How can a small helical protein cover a surface where oily side chains lie among histidines and charged groups? Burying the oily ones is favorable, but polar groups taken out of water need new partners. That is the problem posed by this site on a PRD domain-containing protein from Brevibacillus.

Target sequence: MRMMISIVEEVAKLSPIQDTEASELTKLLEDIQELTSQIPLTINKERWIAMGVHLLAFMRRVQNKERLAAMDLSLMEEGDVRLQQISQKVLDAYGMQYGFSVEPIEIFLLQVHLETAKALLEETN

Starting binder, three helices in 64 residues: SVFEAFRRGDREYAEAGTGEEELEALLREAQRLERAARSERFRRGVRRVMRMLERYLESQRRRQ

The two are predicted to dock like this:
Amino acid sequence: MRMMISIVEEVAKLSPIQDTEASELTKLLEDIQELTSQIPLTINKERWIAMGVHLLAFMRRVQNKERLAAMDLSLMEEGDVRLQQISQKVLDAYGMQYGFSVEPIEIFLLQVHLETAKALLEETN
Amino acid sequence: SVFEAFRRGDREYAEAGTGEEELEALLREAQRLERAARSERFRRGVRRVMRMLERYLESQRRRQ
């Protein structure tokens, strides 16, 4: 069974979700999983679920052409550049499907989830 | 515990209606993780995440 299907089922318990949204969210999470598998990062189930809830909201903003408040670009200078690049790549690909350019605030939000997962590795070691 | 900190975060994310609300939920989660941390290395990582979030939230207040 694809692991991300199980994650999306957990997301559905927290937020009502349509079948088409479930399918697209599963693929989005699988893309993140593939890219993060290329670096030394392990993401636990709870973090995957939190990211899924966030990504559902992101998907809805893209589909509705909604934008979050702009951010100061200097804030993008902090954090792990690998995680920022993963975030940008995954989110840009999704936005392109809908003809919607993804702004830095969305990349920052997903990056924060990945940075939290990175920090958690330090507690378990 | 770190496990309980995550469980609280899941509900807060699901209830967030805006990106600012989600960032505030992430900050609250990071604060709980910092309090539950047993190693200084983990605590430092969490504080870096907190700093990223605090800078953003402070920036938004100035734009108001």

Every structure here is computed, and every effect reflects a model's rating of the interface rather than a measurement.

## Mutant 1

What does F42S, in the binder's third helix, do to the starting design?

Prediction: The mutant binds better and becomes the current lead. Phenylalanine lay against the target's Ala119, Leu120, Glu122 and Glu123. Serine keeps the Glu123 contact and hydrogen-bonds to the Ala119 backbone, suggesting that a small polar group suits this acidic edge.

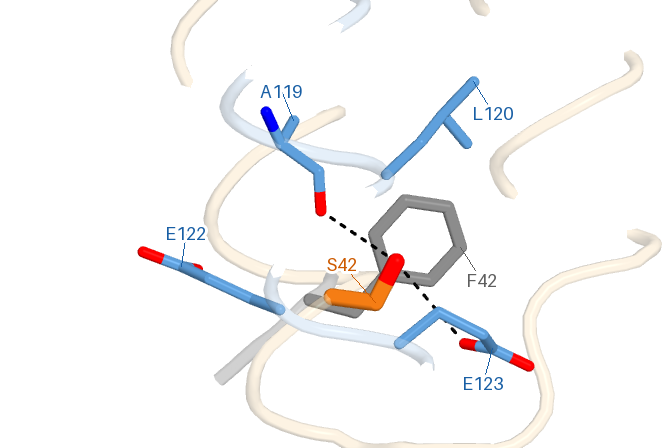
F42S, with the old side chain gray, the new one orange, and target residues Ala119, Leu120, Glu122 and Glu123 blue. These views use one predicted model apiece and draw its polar contacts as dashes; the text goes by what most predictions agree on, which may be fewer bonds.

## Mutant 2

How does trading a charge for a hydrocarbon with E22I, in helix 2, play out?

Prediction: Binding improves, and the mutation is carried forward. Glutamate hydrogen-bonded to target His54, whereas isoleucine rests against target Leu68 and Leu109. Nonpolar packing apparently outweighs both that bond and the one binder Ser42 loses to target Ala119.

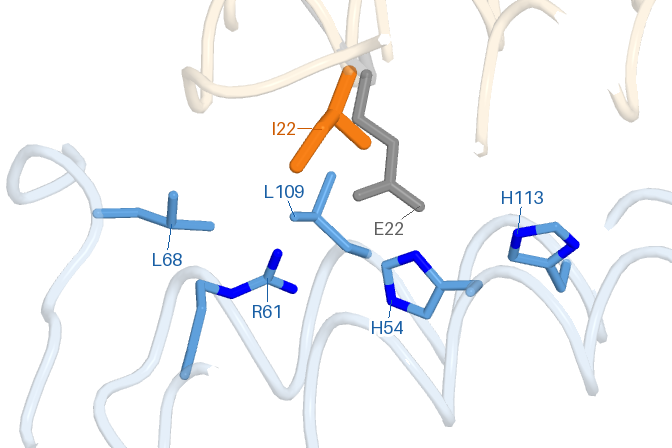
E22I among target His54, Leu68, Leu109 and His113.

## Mutant 3

Does D10A, in helix 1, make a difference?

Prediction: Binding is about the same, so the current lead stays. Aspartate touched target Leu14 and alanine touches target Ala50 instead, perhaps an even trade.

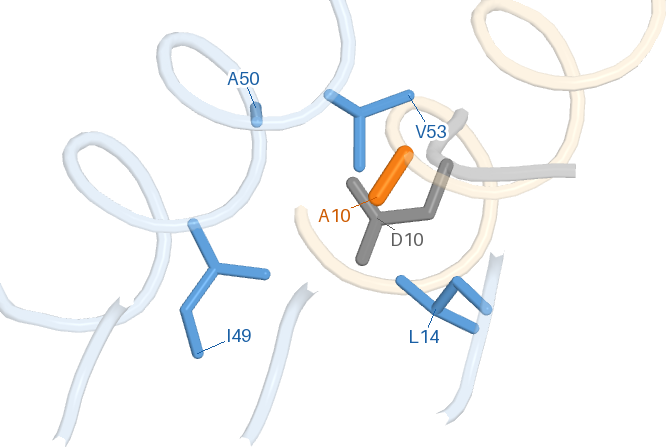
D10A beside target Leu14 and Ala50.

## Mutant 4

What follows from L26P in helix 2?

Prediction: This mutant binds far worse. Leucine sat against target Val112 and His113, while proline makes no lasting contact. Binder residues in all three helices also lose contacts, probably because proline, lacking a backbone amide hydrogen, distorts its helix.

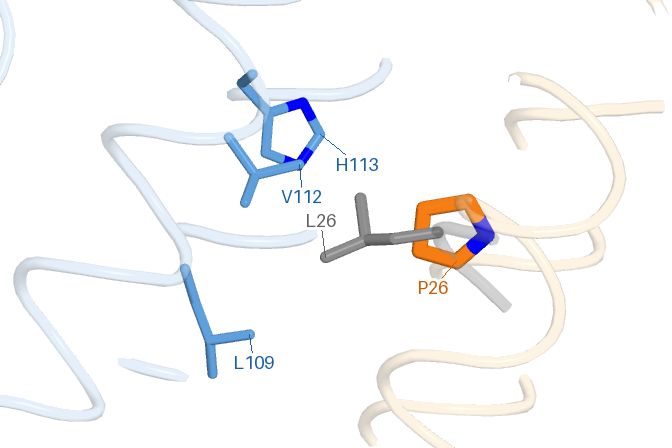
L26P facing target Leu109, Val112 and His113.

## Mutant 5

How does helix 3 take V49A/R55H?

Prediction: The pair binds far worse. Alanine only grazes target Glu115, which valine leaned on, and histidine touches target Leu75 without replacing arginine's salt bridge to target Glu78. Polar bonds to target Glu122 and Glu123 disappear too. Either mutation, or both, could be responsible.

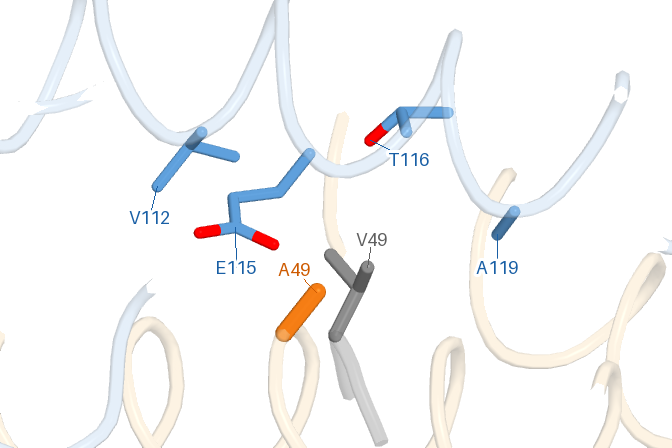
V49A near target Val112, Glu115, Thr116 and Ala119.

## Mutant 6

What about G17L/Q60F, which adds bulk to the first loop and helix 3?

Prediction: There is little change, and neither mutation is kept. Leucine, like glycine, hardly reaches target Leu68. Phenylalanine settles on target Ala69, which glutamine only brushed, but binder Tyr13 loses some packing, possibly offsetting that gain.

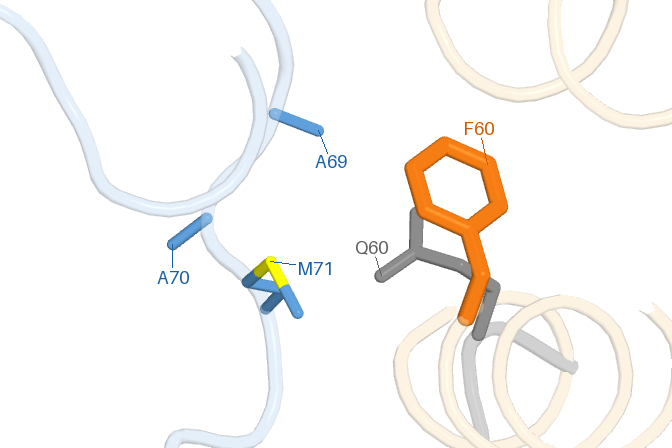
Q60F beside target Ala69, Ala70 and Met71.

## Mutant 7

Does replacing an aromatic ring in helix 1, with F6L, matter?

Prediction: The mutant binds much like the current lead, which stays. Both side chains lie against target Glu46. Binder Val2 and Arg7 gain contacts while binder Ile22 loses one, so the ring seems dispensable.

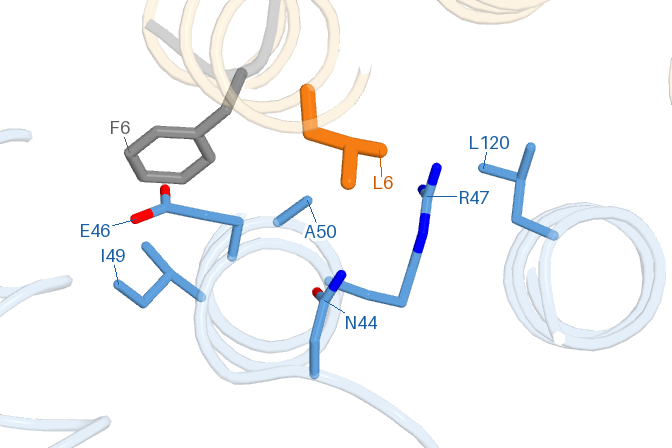
F6L near target Glu46, Arg47, Ala50 and Leu120.

## Mutant 8

Where does R48Q/S59Y, in helix 3, leave the binder?

Prediction: Binding holds level, and the pair is set aside. Neither residue at binder position 48 steadily engages the target. Tyrosine covers target Met71, Asp72 and Leu75, where serine made glancing contact at most, so added contact need not bring a benefit.

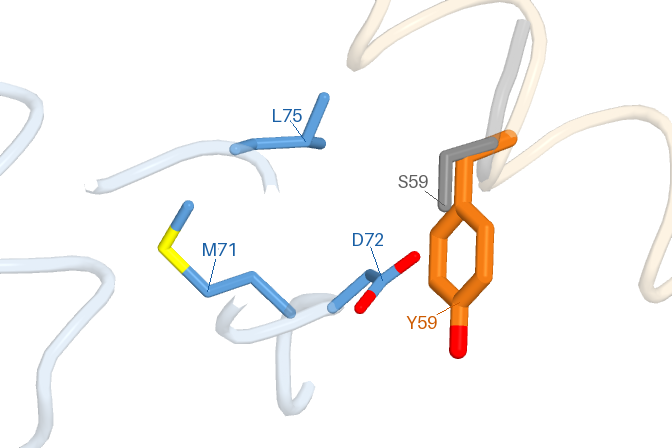
S59Y beside target Met71, Asp72 and Leu75.

## Mutant 9

What happens with I22Y/R41E, in helices 2 and 3?

Prediction: Binding is worse. Tyrosine hydrogen-bonds to target His54 and His113 but gives up isoleucine's contact with target Leu68. At binder position 41, a salt bridge to target Glu122 becomes a meeting of negative charges. Repulsion is a plausible cause, though neither mutation is tested alone.

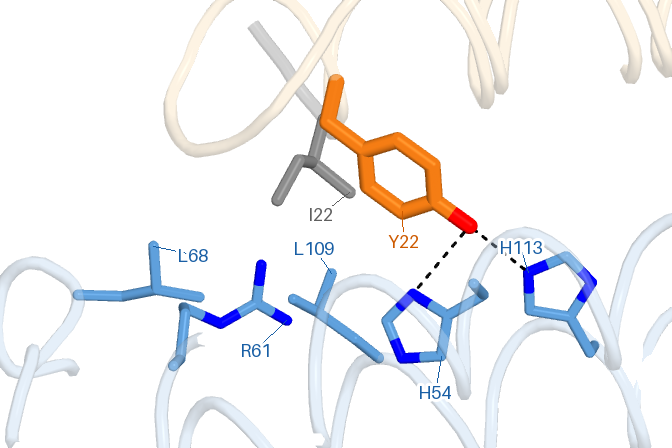
I22Y among target His54, Leu68, Leu109 and His113.

## Mutant 10

How does D10M, a longer nonpolar side chain in helix 1, fare?

Prediction: It binds about equally well and is not kept. Methionine retains aspartate's contact with target Leu14 and adds target Ala50. Binder Tyr13 leaves that alanine and hydrogen-bonds to target His54 and His113, a rearrangement with no evident net gain.

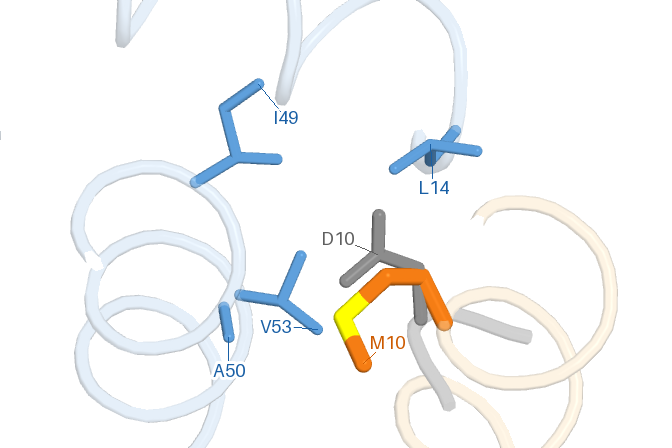
D10M near target Leu14, Ile49, Ala50 and Val53.

## Mutant 11

What comes of E29L, another swap of glutamate for hydrocarbon in helix 2?

Prediction: The result is far worse binding. Glutamate formed a salt bridge with target Arg47, which leucine scarcely touches, and binder Tyr13 and Met52 lose packing as well. The charge pair may help hold the helices in place on the target.

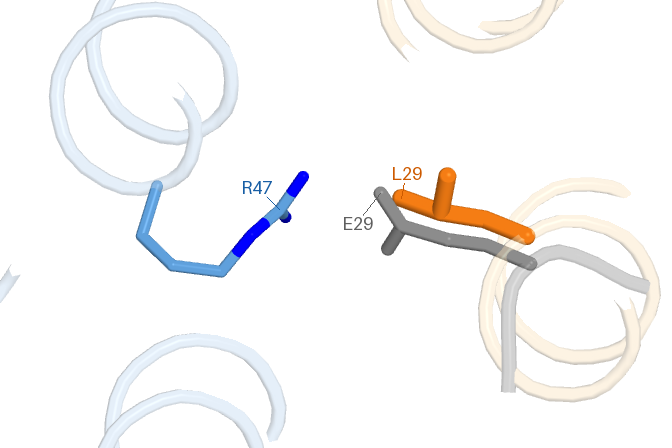
E29L opposite target Arg47.

## Mutant 12

What if F3A/F6T takes two rings off helix 1?

Prediction: The mutant binds far better and becomes the current lead. Alanine sits against target Glu46, which binder Phe3 only skimmed. Threonine keeps the contact of binder Phe6 with that glutamate and adds target Arg47, while binder Arg7 gains a salt bridge to target Glu46. Smaller side chains may let the helix approach this charged patch, but the credit belongs to the pair.

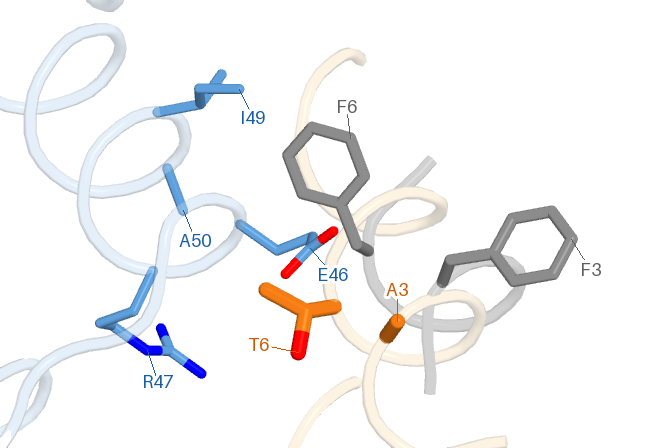
F3A/F6T beside target Glu46, Arg47, Ile49 and Ala50.

## Mutant 13

How does helix 2 respond to the polar mutation L26Q?

Prediction: Binding is essentially unchanged, and leucine stays. Glutamine loses the packing against target His113, but still meets target Val112 and hydrogen-bonds to the backbone of target Leu109. This suggests that the position accepts different chemistries if they support a helix and reach the target.

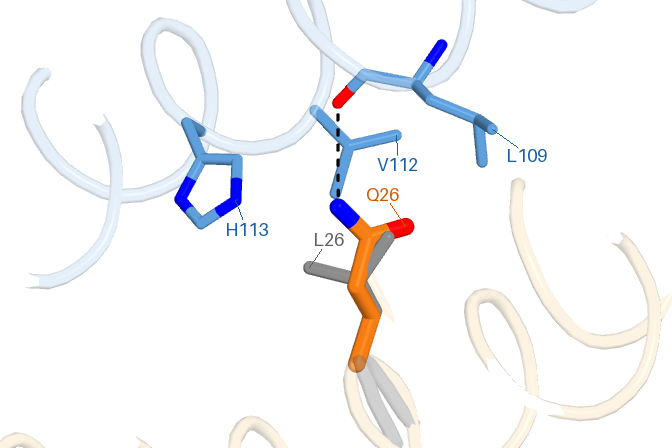
L26Q facing target Leu109, Val112 and His113.

## Mutant 14

Does D10A behave differently now that helix 1 carries F3A/F6T?

Prediction: Again binding is about the same, and aspartate stays. The side chain's contact moves from target Leu14 to target Ala50 as before, so this position appears tolerant.

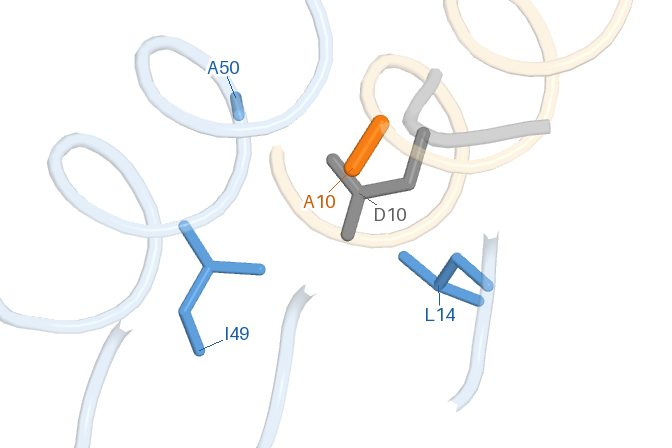
D10A near target Leu14, Ile49 and Ala50.

## Mutant 15

What does A14F do, late in helix 1?

Prediction: It binds worse. Phenylalanine presses against target Ser15 and Val53, which alanine hardly reached, and binder Asp10 shifts from target Leu14 to target Val53. Crowding is possible, but the contacts do not clearly explain the loss.

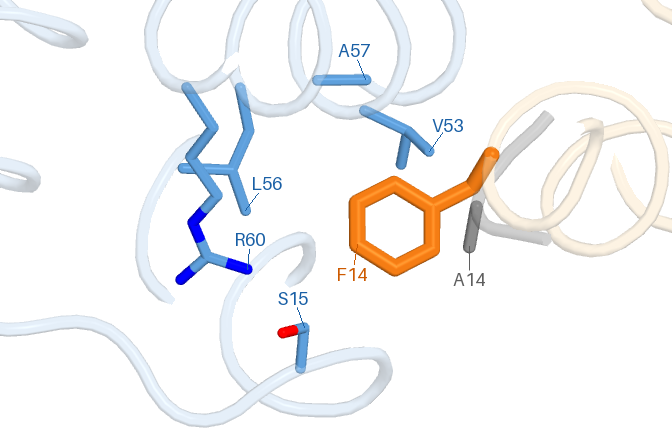
A14F beside target Ser15, Val53 and Leu56.

## Mutant 16

What is the effect of T18I in the first loop?

Prediction: Binding becomes far worse. Both side chains merely brush target Leu68, so local contacts offer little explanation. Binder Ala3, Asp10 and Leu23 lose contacts while others form, hinting that the loop influences how the helices sit.

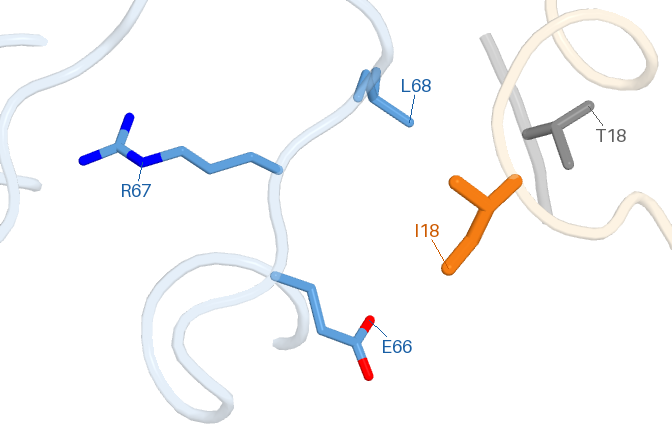
T18I near target Glu66, Arg67 and Leu68.

## Mutant 17

How does A3Y/L33V, in helices 1 and 2, compare with the current lead?

Prediction: The pair binds worse. Tyrosine still touches target Glu46 and valine still touches target Leu120, but binder Arg7 loses its salt bridge. Renewed bulk at binder position 3 could explain this, although the shorter valine may contribute.

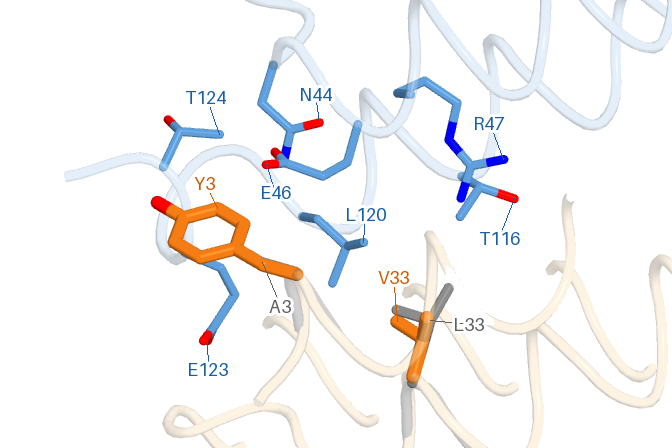
A3Y/L33V with target Glu46, Arg47, Thr116 and Leu120.

## What this target wants

The best design of the series carries F3A/F6T/E22I/F42S and is predicted to bind far better than the start, with a confidently modelled interface.

Final sequence: SVAEATRRGDREYAEAGTGEEILEALLREAQRLERAARSERSRRGVRRVMRMLERYLESQRRRQ

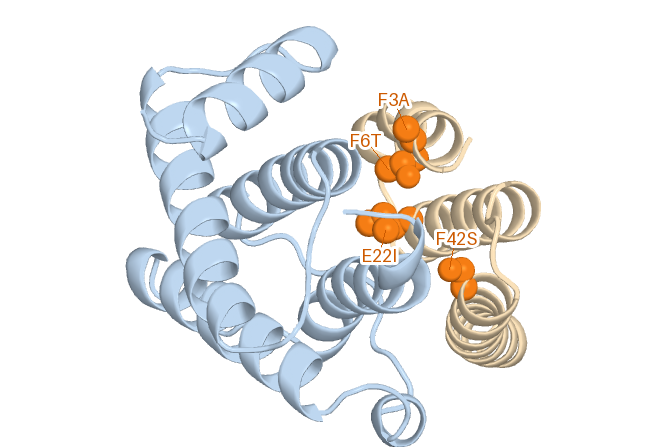
The final complex, with the target pale blue, the binder pale orange and side chains that differ from the start as orange spheres.

The predictions favor a largely nonpolar center. Binder Ile22, Leu23 and Leu26 cover target Leu68, Phe108, Leu109, Val112 and His113, though glutamine also serves at position 26. Binder Tyr13, Met52, Leu53 and Tyr56 extend this surface, but are never varied.

Around that center, they favor complementary charges: binder Glu29 opposite target Arg47, and binder Arg7, Arg41 and Arg55 opposite target Glu46, Glu122 and Glu78, respectively. Only the first pairing is tested by a single mutation. Small side chains are preferred at the charged edges, with serine at binder position 42 and alanine and threonine together at 3 and 6.

The predictions argue against proline at binder position 26, leucine at 29, phenylalanine at 14 and isoleucine at 18, and against combinations that break the salt bridges. Changes at position 10, and the pairs that add rings at 59 or 60, bring no expected gain in binding.